Editing a minibinder against a Bacteroidota DUF5655 domain-containing protein

The target was a DUF5655 domain-containing protein from Bacteroidota.

Target sequence: MEFFRIIDKQVSQKIIQDKVNPQTLDKFTESMFFLENKNSNFSGATLWGEFLISYNKINGGVRFTLLDCPNALSWTITTGFPPERSKIILHCTINRTQKPQEFIDEIVAFLDEWETGLNSQF

Starting minibinder: MDIEEIIEELKGEDPRDAIKEFFQYLKEYIRENPGSPFFSLPFIRDLLYEAYKKFGVYKEDSSFFRV

Folding the sequences together gives this model.
Amino acid sequence: MEFFRIIDKQVSQKIIQDKVNPQTLDKFTESMFFLENKNSNFSGATLWGEFLISYNKINGGVRFTLLDCPNALSWTITTGFPPERSKIILHCTINRTQKPQEFIDEIVAFLDEWETGLNSQF
Amino acid sequence: MDIEEIIEELKGEDPRDAIKEFFQYLKEYIRENPGSPFFSLPFIRDLLYEAYKKFGVYKEDSSFFRV
Repeated sequence: MEFFRIIDKQVSQKIIQDKVNPQTLDKFTESMFFLENKNSNFSGATLWGEFLISYNKINGGVRFTLLDCPNALSWTITTGFPPERSKIILHCTINRTQKPQEFIDEIVAFLDEWETGLNSQF
Repeated sequence: MDIEEIIEELKGEDPRDAIKEFFQYLKEYIRENPGSPFFSLPFIRDLLYEAYKKFGVYKEDSSFFRV
């Protein structure tokens, strides 16, 4: 399953990479709490419990992935890509094709927070 | 004030809202008490576990992100 938001803000990939990182999560979402660095990853508390989370700078921006999540929840904040190359794209994926509506509603609410945070910070 | 009092106060709310408010409380308390030995990582994890348990996140139904 895929979910995405288009944020009507023009910023460089460098600015996204500088401002969006594990230590600044609380500026973008109320649903996460940074705990500690774990080698190249980090531990974070979420509404769904504690996870080992990867953070990667990628072409266009950044990617987060819940590494010990069986649904492989991952989201990216990028710019320079279609359909709106000048805007920020928030893209979220899970490795499932079917989930209960309650599960989908939780992802949608999580992305609503990130969208609000991205609009507020940029 | 007392972290146990905050957890009891939040217990009656929707579990998702209670967790968010608890995260905000922890962030503010840590910021106001830098260097406190009570905010070591093991202590914070114990508090989070108690909060998750009291708010119902660790009930079988509330852990569906892990199934």

All structures and outcomes here were predicted by computation, and none was measured.

Trial 1. Lys20 to Glu, Phe64 to Ser and Arg66 to Leu were together predicted to be damaging. Lys20, in the binder's second helix, had formed a salt bridge with target Glu113, whereas Glu put negative charge beside that residue and target Glu30, probably causing repulsion. In the C-terminal loop, Ser64 lost contact with target Glu102 and Phe103, although Leu66 reached target Trp48, Phe103 and Ile107.

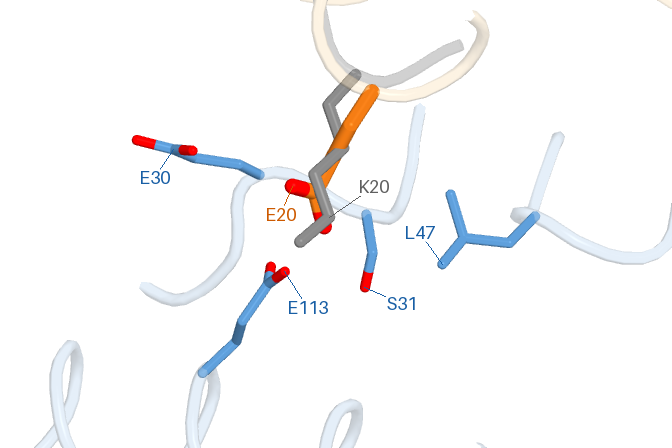
Lys20 to Glu near target Glu30, Leu47 and Glu113, with the old side chain gray, the new one orange and target residues blue. Throughout, dashed lines are the polar contacts of just the one model drawn; only those that persist from model to model count as bonds in the text.

Trial 2. Phe64 to Trp was predicted to be tolerated, and the parent sequence stayed. The larger ring still lay against target Phe103, traded target Glu102 for Glu106, and came with a backbone hydrogen bond to target Asn71. Extra aromatic bulk brought no evident benefit.

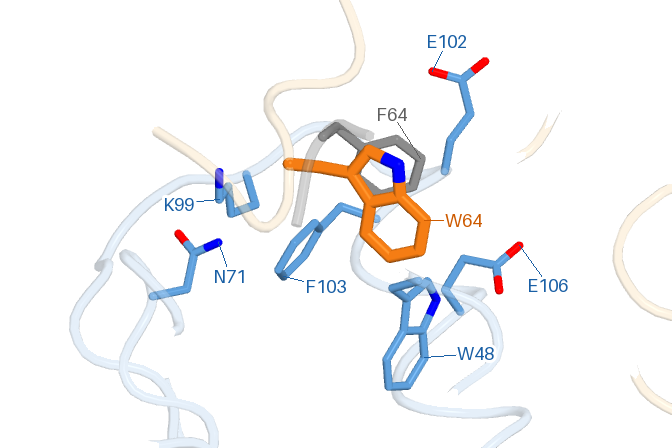
Phe64 to Trp with target Asn71, Glu102, Phe103 and Glu106.

Trial 3. Ile44 to Glu with Phe65 to Asn was predicted to be tolerated, but was not kept. Ile44, in the third helix, had only grazed target Phe33 and Leu35, while Phe65 had touched target Phe103. Neither replacement made lasting contact, but binder Phe39 met target Phe33 and Leu35, perhaps compensating.

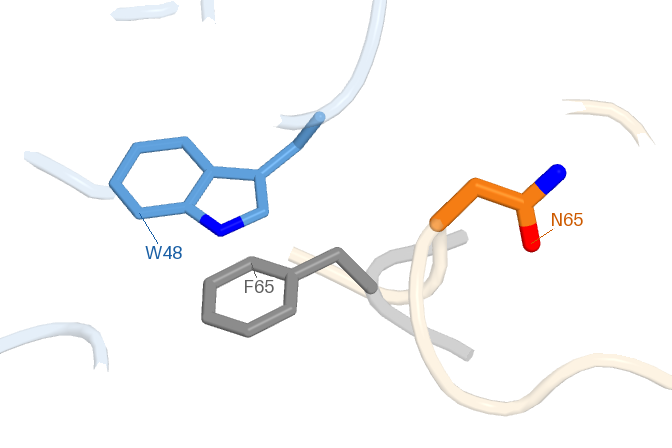
Phe65 to Asn near target Trp48, with the old binder overlaid on the new pose.

Trial 4. Leu41 to Val was predicted to be advantageous and gave the new parent sequence. This third-helix residue had touched target Leu35 and Glu36. Val kept only Glu36, while binder Ile44 settled against target Leu35, so the shorter side chain may have let the helix sit more comfortably.

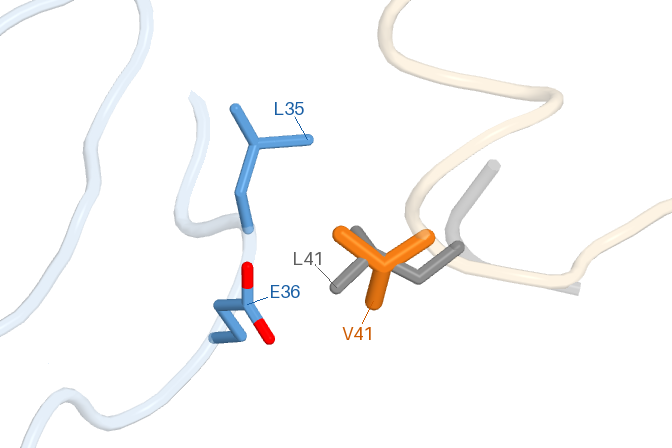
Leu41 to Val beside target Leu35 and Glu36.

Trial 5. Combining Leu26 to Val, Tyr52 to Asp and Phe65 to Ile was predicted to be severely damaging, leaving no reliable binding arrangement. In the parent sequence, Leu26 had rested against target Phe33, Phe65 against target Trp48, and Tyr52 had hydrogen-bonded to the target backbone at Thr46 and Gly49. Asp was probably too short to reach that backbone, though no edit was isolated.

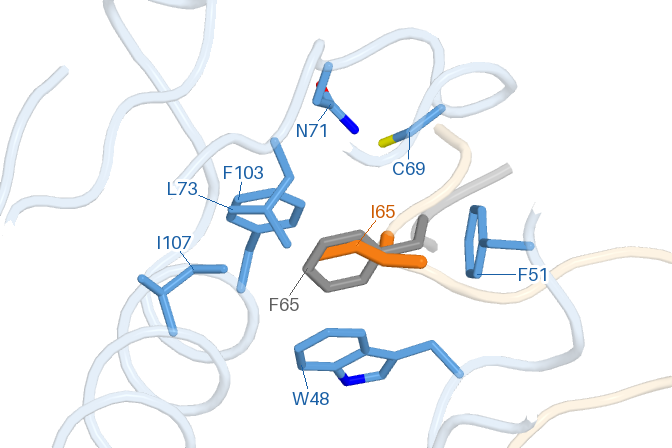
Phe65 to Ile with target Trp48, Phe51, Phe103 and Ile107.

Trial 6. Phe23 to Leu with Phe65 to Tyr was predicted to be damaging. From the second helix, Phe23 had covered target Ser31, Met32, Phe33, Ala45 and Thr46. Leu retained only Phe33 and Thr46, suggesting that this patch needed a broad ring. Tyr65 left target Trp48 and merely brushed target Pro70 and Asn71.

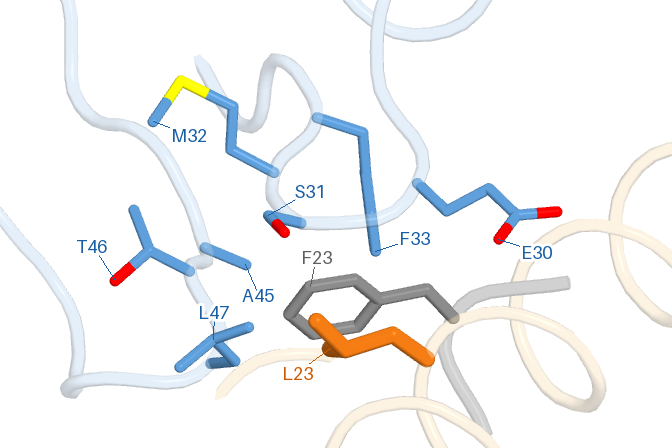
Phe23 to Leu with target Ser31, Met32, Phe33, Ala45 and Thr46.

Trial 7. Ile44 to Phe, Arg45 to Asn and Leu48 to Gln were predicted to be severely damaging as a set, and no dependable complex emerged. Ile44 and Leu48 had covered target Phe33, Leu35 and Ala45, while Arg45 had formed salt bridges with target Glu36 and Glu50. Removing the charge and disturbing the hydrophobic face together probably undermined the third helix's hold.

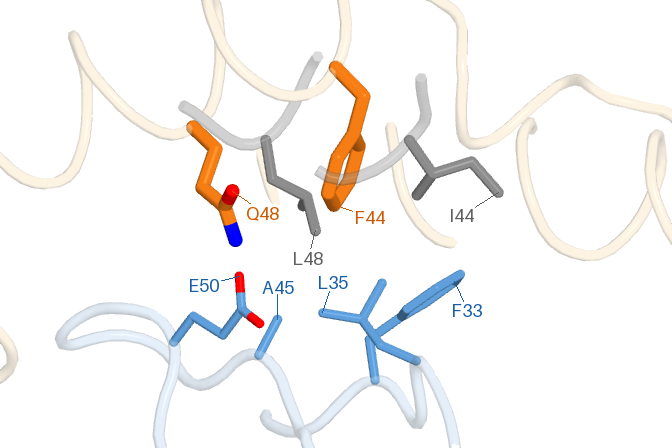
Ile44 to Phe and Leu48 to Gln, overlaid on the earlier pose near target Phe33, Leu35 and Ala45.

Trial 8. Phe23 to Arg, on its own, was predicted to be severely damaging. The binder could no longer be placed with confidence. A flexible, charged side chain was presumably a poor substitute for a ring on the largely nonpolar surface around target Met32, Phe33 and Ala45.

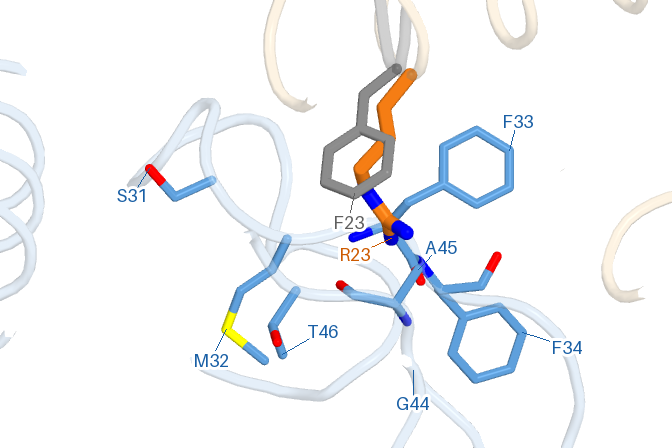
Phe23 to Arg, overlaid on the earlier pose near target Met32, Phe33 and Ala45.

Trial 9. Arg45 to Gln paired with Leu48 to Val was predicted to be damaging. Gln45 still reached target Glu36 and Glu50, but neutral hydrogen bonds replaced the salt bridges. Val48 hardly reached target Leu35 and Ala45, and binder Ile44 also lost target Leu35. Weaker charge pairing, looser packing or both could have been responsible.

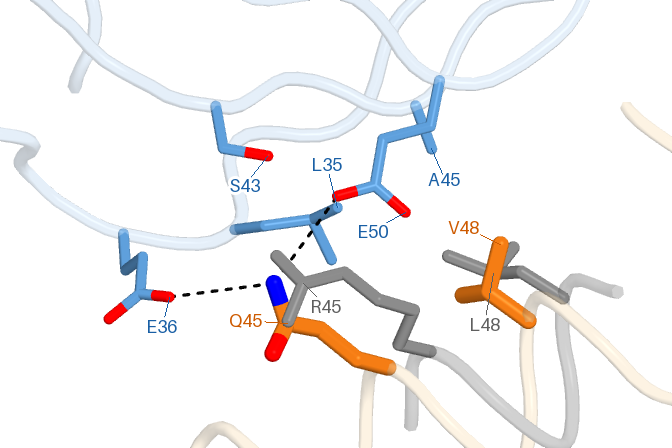
Arg45 to Gln and Leu48 to Val with target Leu35, Glu36, Ala45 and Glu50.

Trial 10. Phe23 to Lys, Val41 to Tyr and Tyr58 to Leu were jointly predicted to be severely damaging, with no trustworthy placement on the target. Val41 had touched target Glu36, and loop residue Tyr58 had only skimmed target Gly49 and Glu50. Given trial 8, a charge replacing Phe23 was the likeliest cause.

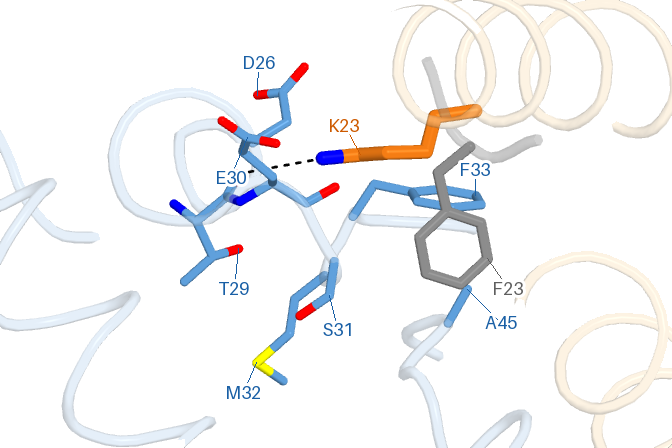
Phe23 to Lys with target Ser31, Met32, Phe33 and Ala45.

Trial 11. The combination of Lys20 to Asp, Phe23 to Leu and Val57 to Ile was predicted to be damaging. Asp20 lost the salt bridge and sat near the like charges of target Glu30 and Glu113, while Leu23 touched only target Ser31. Both echoed earlier losses. In the loop, Ile57 preserved Val's contact with target Trp48.

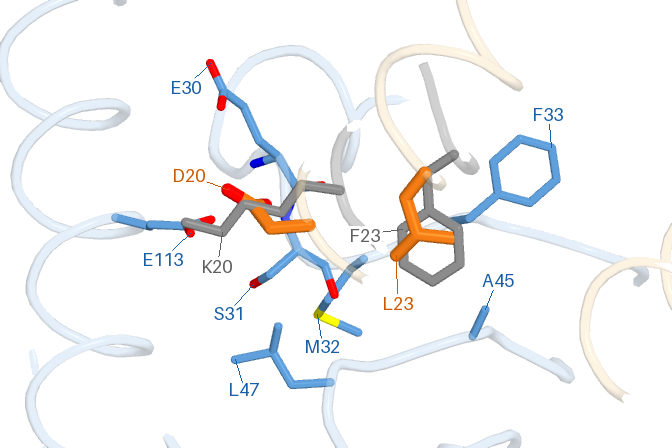
Lys20 to Asp and Phe23 to Leu with target Glu30, Ser31, Phe33 and Glu113.

Trial 12. Arg16 to Lys with Phe64 to Ser was predicted to be tolerated, without displacing the parent sequence. Lys16, in the second helix, kept target Leu47 but lost the salt bridge to target Glu106. Ser64 gave up target Trp48, Glu102, Phe103 and Glu106. The contacts did not explain why these losses cost so little.

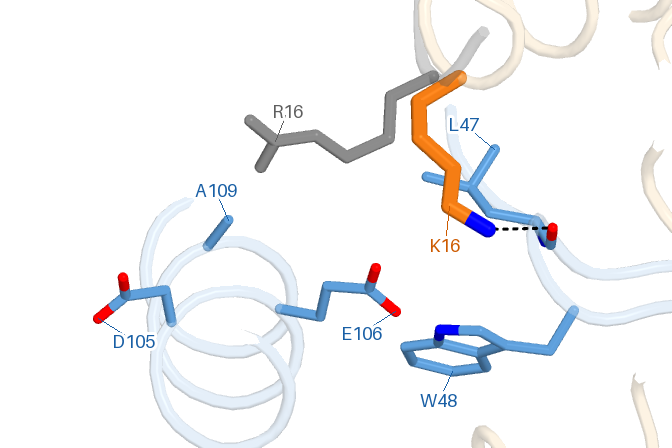
Arg16 to Lys near target Leu47 and Glu106.

Trial 13. Ser63 to Val, Phe65 to Tyr and Val67 to Gln were predicted to be advantageous, and all entered the parent sequence. Ser63 had made no lasting contact, whereas Val lay against target Glu102, Phe103 and Glu106. Tyr65 moved from target Trp48 to Pro70. Gln67 touched that proline more firmly than Val had and made a backbone hydrogen bond to target Lys99. Binder Lys59 also gained a hydrogen bond to the backbone of target Glu50. The loop appeared better seated overall, though no edit could take sole credit.

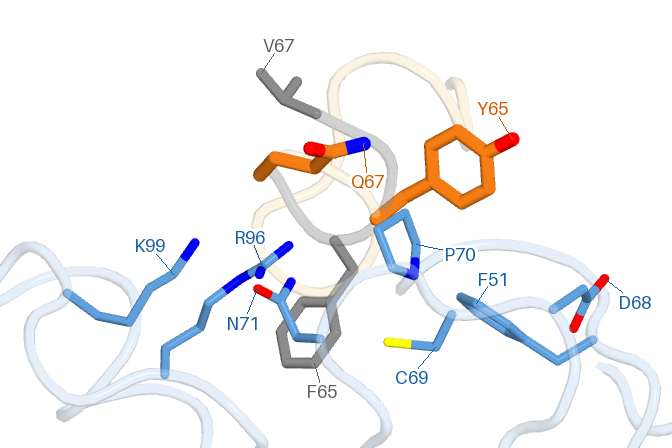
Phe65 to Tyr and Val67 to Gln with target Pro70, Asn71 and Lys99.

Trial 14. Phe23 to Arg, Phe64 to Ile and Tyr65 to Phe together were predicted to be severely damaging. Arg23 hydrogen-bonded to the backbone of target Glu30 and kept target Phe33, but abandoned the rest of the ring's patch. Ile64 largely preserved the contacts around target Trp48, Phe103 and Ile107, and Phe65 added target Phe51 to Pro70. With the loop still engaged, Arg23 was the probable culprit.

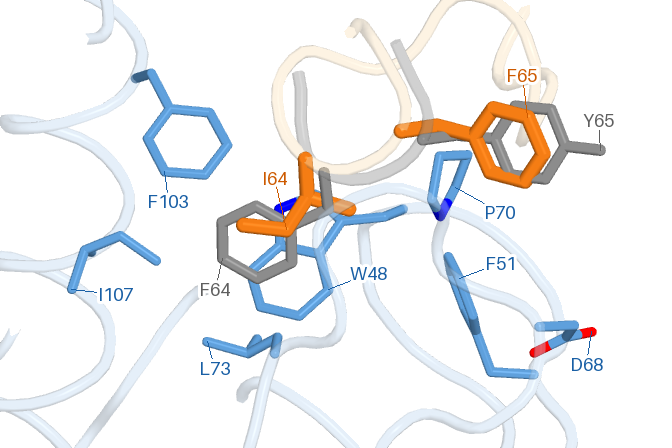
Phe64 to Ile and Tyr65 to Phe with target Trp48, Phe51, Pro70 and Phe103.

Trial 15. Lys20 to Arg, Lys59 to Arg and Phe64 to Tyr, although conservative, were predicted to be damaging. Arg20 kept the salt bridge to target Glu113. Arg59, however, lost the one to target Asp68 and only grazed target Glu50. Tyr64 left the hydrophobic site formed by target Trp48, Leu73, Phe103 and Ile107, perhaps because its hydroxyl was hard to bury. The loop edits seemed the likelier cause.

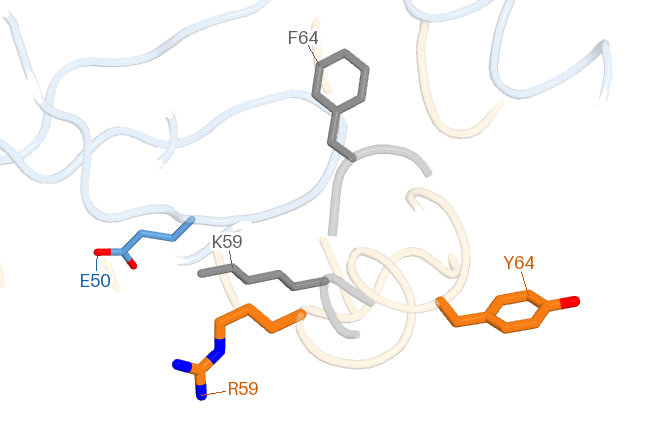
Lys59 to Arg and Phe64 to Tyr near target Glu50, with the old binder overlaid on the new pose.

Trial 16. Arg16 to Tyr, Lys27 to His and Tyr52 to Gln were predicted to be severely damaging in combination. Tyr16 and His27 stayed in contact but lost salt bridges to target Glu106 and Asp26, respectively. Gln52 hydrogen-bonded to the target backbone at Trp48 instead of Thr46 and Gly49. Since the Arg16 bridge had been dispensable in trial 12, suspicion fell more on the other edits.

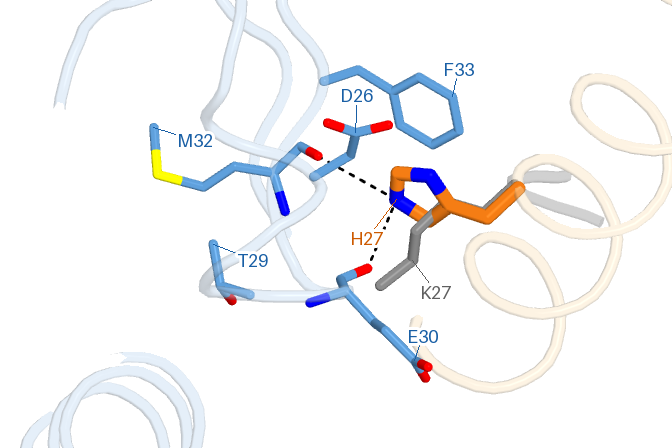
Lys27 to His near target Asp26, Glu30 and Phe33, with the old binder overlaid on the new pose.

Trial 17. Val57 to Ile was predicted to be tolerated and was not carried forward. Val had only brushed target Leu47, and Ile added an equally faint touch on target Gly49. The extra carbon apparently found little to cover.

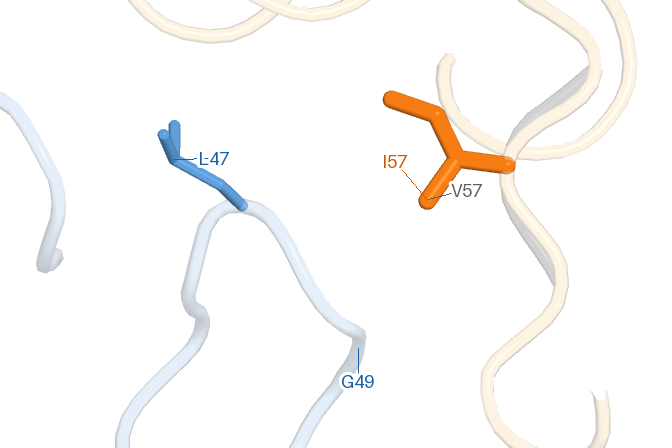
Val57 to Ile beside target Leu47 and Gly49.

Trial 18. Ile3 to Phe with Phe64 to Ile was predicted to be advantageous, and both joined the parent sequence. Position 3, in the first helix, made no lasting target contact before or after. Ile64 lost target Leu73 but kept target Trp48, Phe103, Glu106 and Ile107 and the backbone hydrogen bond to target Asn71. Binder Ile44 regained target Phe33 and Leu35. A compact side chain may have fitted position 64 better, though an indirect effect of Phe3 remained possible.

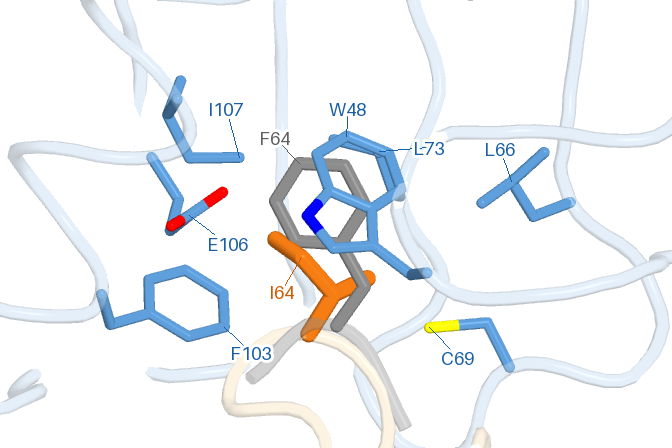
Phe64 to Ile with target Trp48, Leu73, Phe103 and Ile107.

Trial 19. Val57 to Pro, Ile64 to Phe and Gln67 to Met were predicted to be damaging, and the binder shifted. Pro57 still touched target Trp48, but Phe64 moved out to target Leu47. Met67 left target Pro70 and Lys99 to occupy the site around target Trp48, Phe103 and Ile107. Filling that site from a different loop position apparently did not make up for the rearrangement.

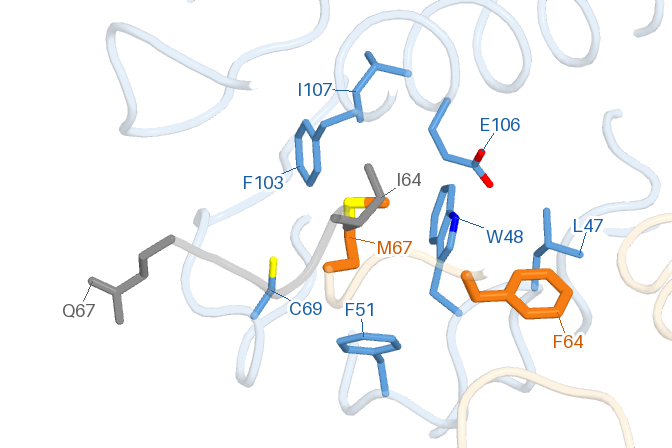
Ile64 to Phe and Gln67 to Met near target Leu47, Trp48 and Phe103, with the old binder overlaid on the new pose.

The best design came from trial 18 and carried Ile3 to Phe, Leu41 to Val, Ser63 to Val, Phe64 to Ile, Phe65 to Tyr and Val67 to Gln. It was predicted to be far better than the starting design, with a confidently modelled interface.

Final minibinder: MDFEEIIEELKGEDPRDAIKEFFQYLKEYIRENPGSPFFSVPFIRDLLYEAYKKFGVYKEDSVIYRQ

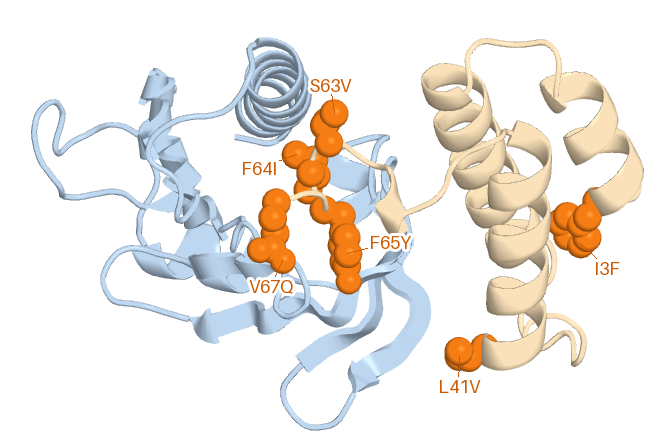
The final complex, with the target pale blue, the binder pale orange and side chains changed from the start as orange spheres.

Against this target, the predictions favored binder Phe23 most clearly, spread across target Met32, Phe33 and Ala45. Around it they favored hydrophobic Leu26 and Leu48, a small Val41, and Tyr52 reaching the target backbone. Positive charge suited the acidic surroundings, with binder Lys20 facing target Glu113, Arg45 facing target Glu36 and Glu50, and Lys59 facing target Asp68. Apart from Phe23 and Val41, these preferences rested on combined edits.

In the binder's C-terminal loop, the predictions favored Val63 and Ile64 against the surface around target Phe103, with Tyr65 and Gln67 beside target Pro70. They argued against smaller or charged residues at binder position 23, acids at 20, short or polar residues at 48, replacing Tyr52, and loop edits that pulled Ile64 from its site.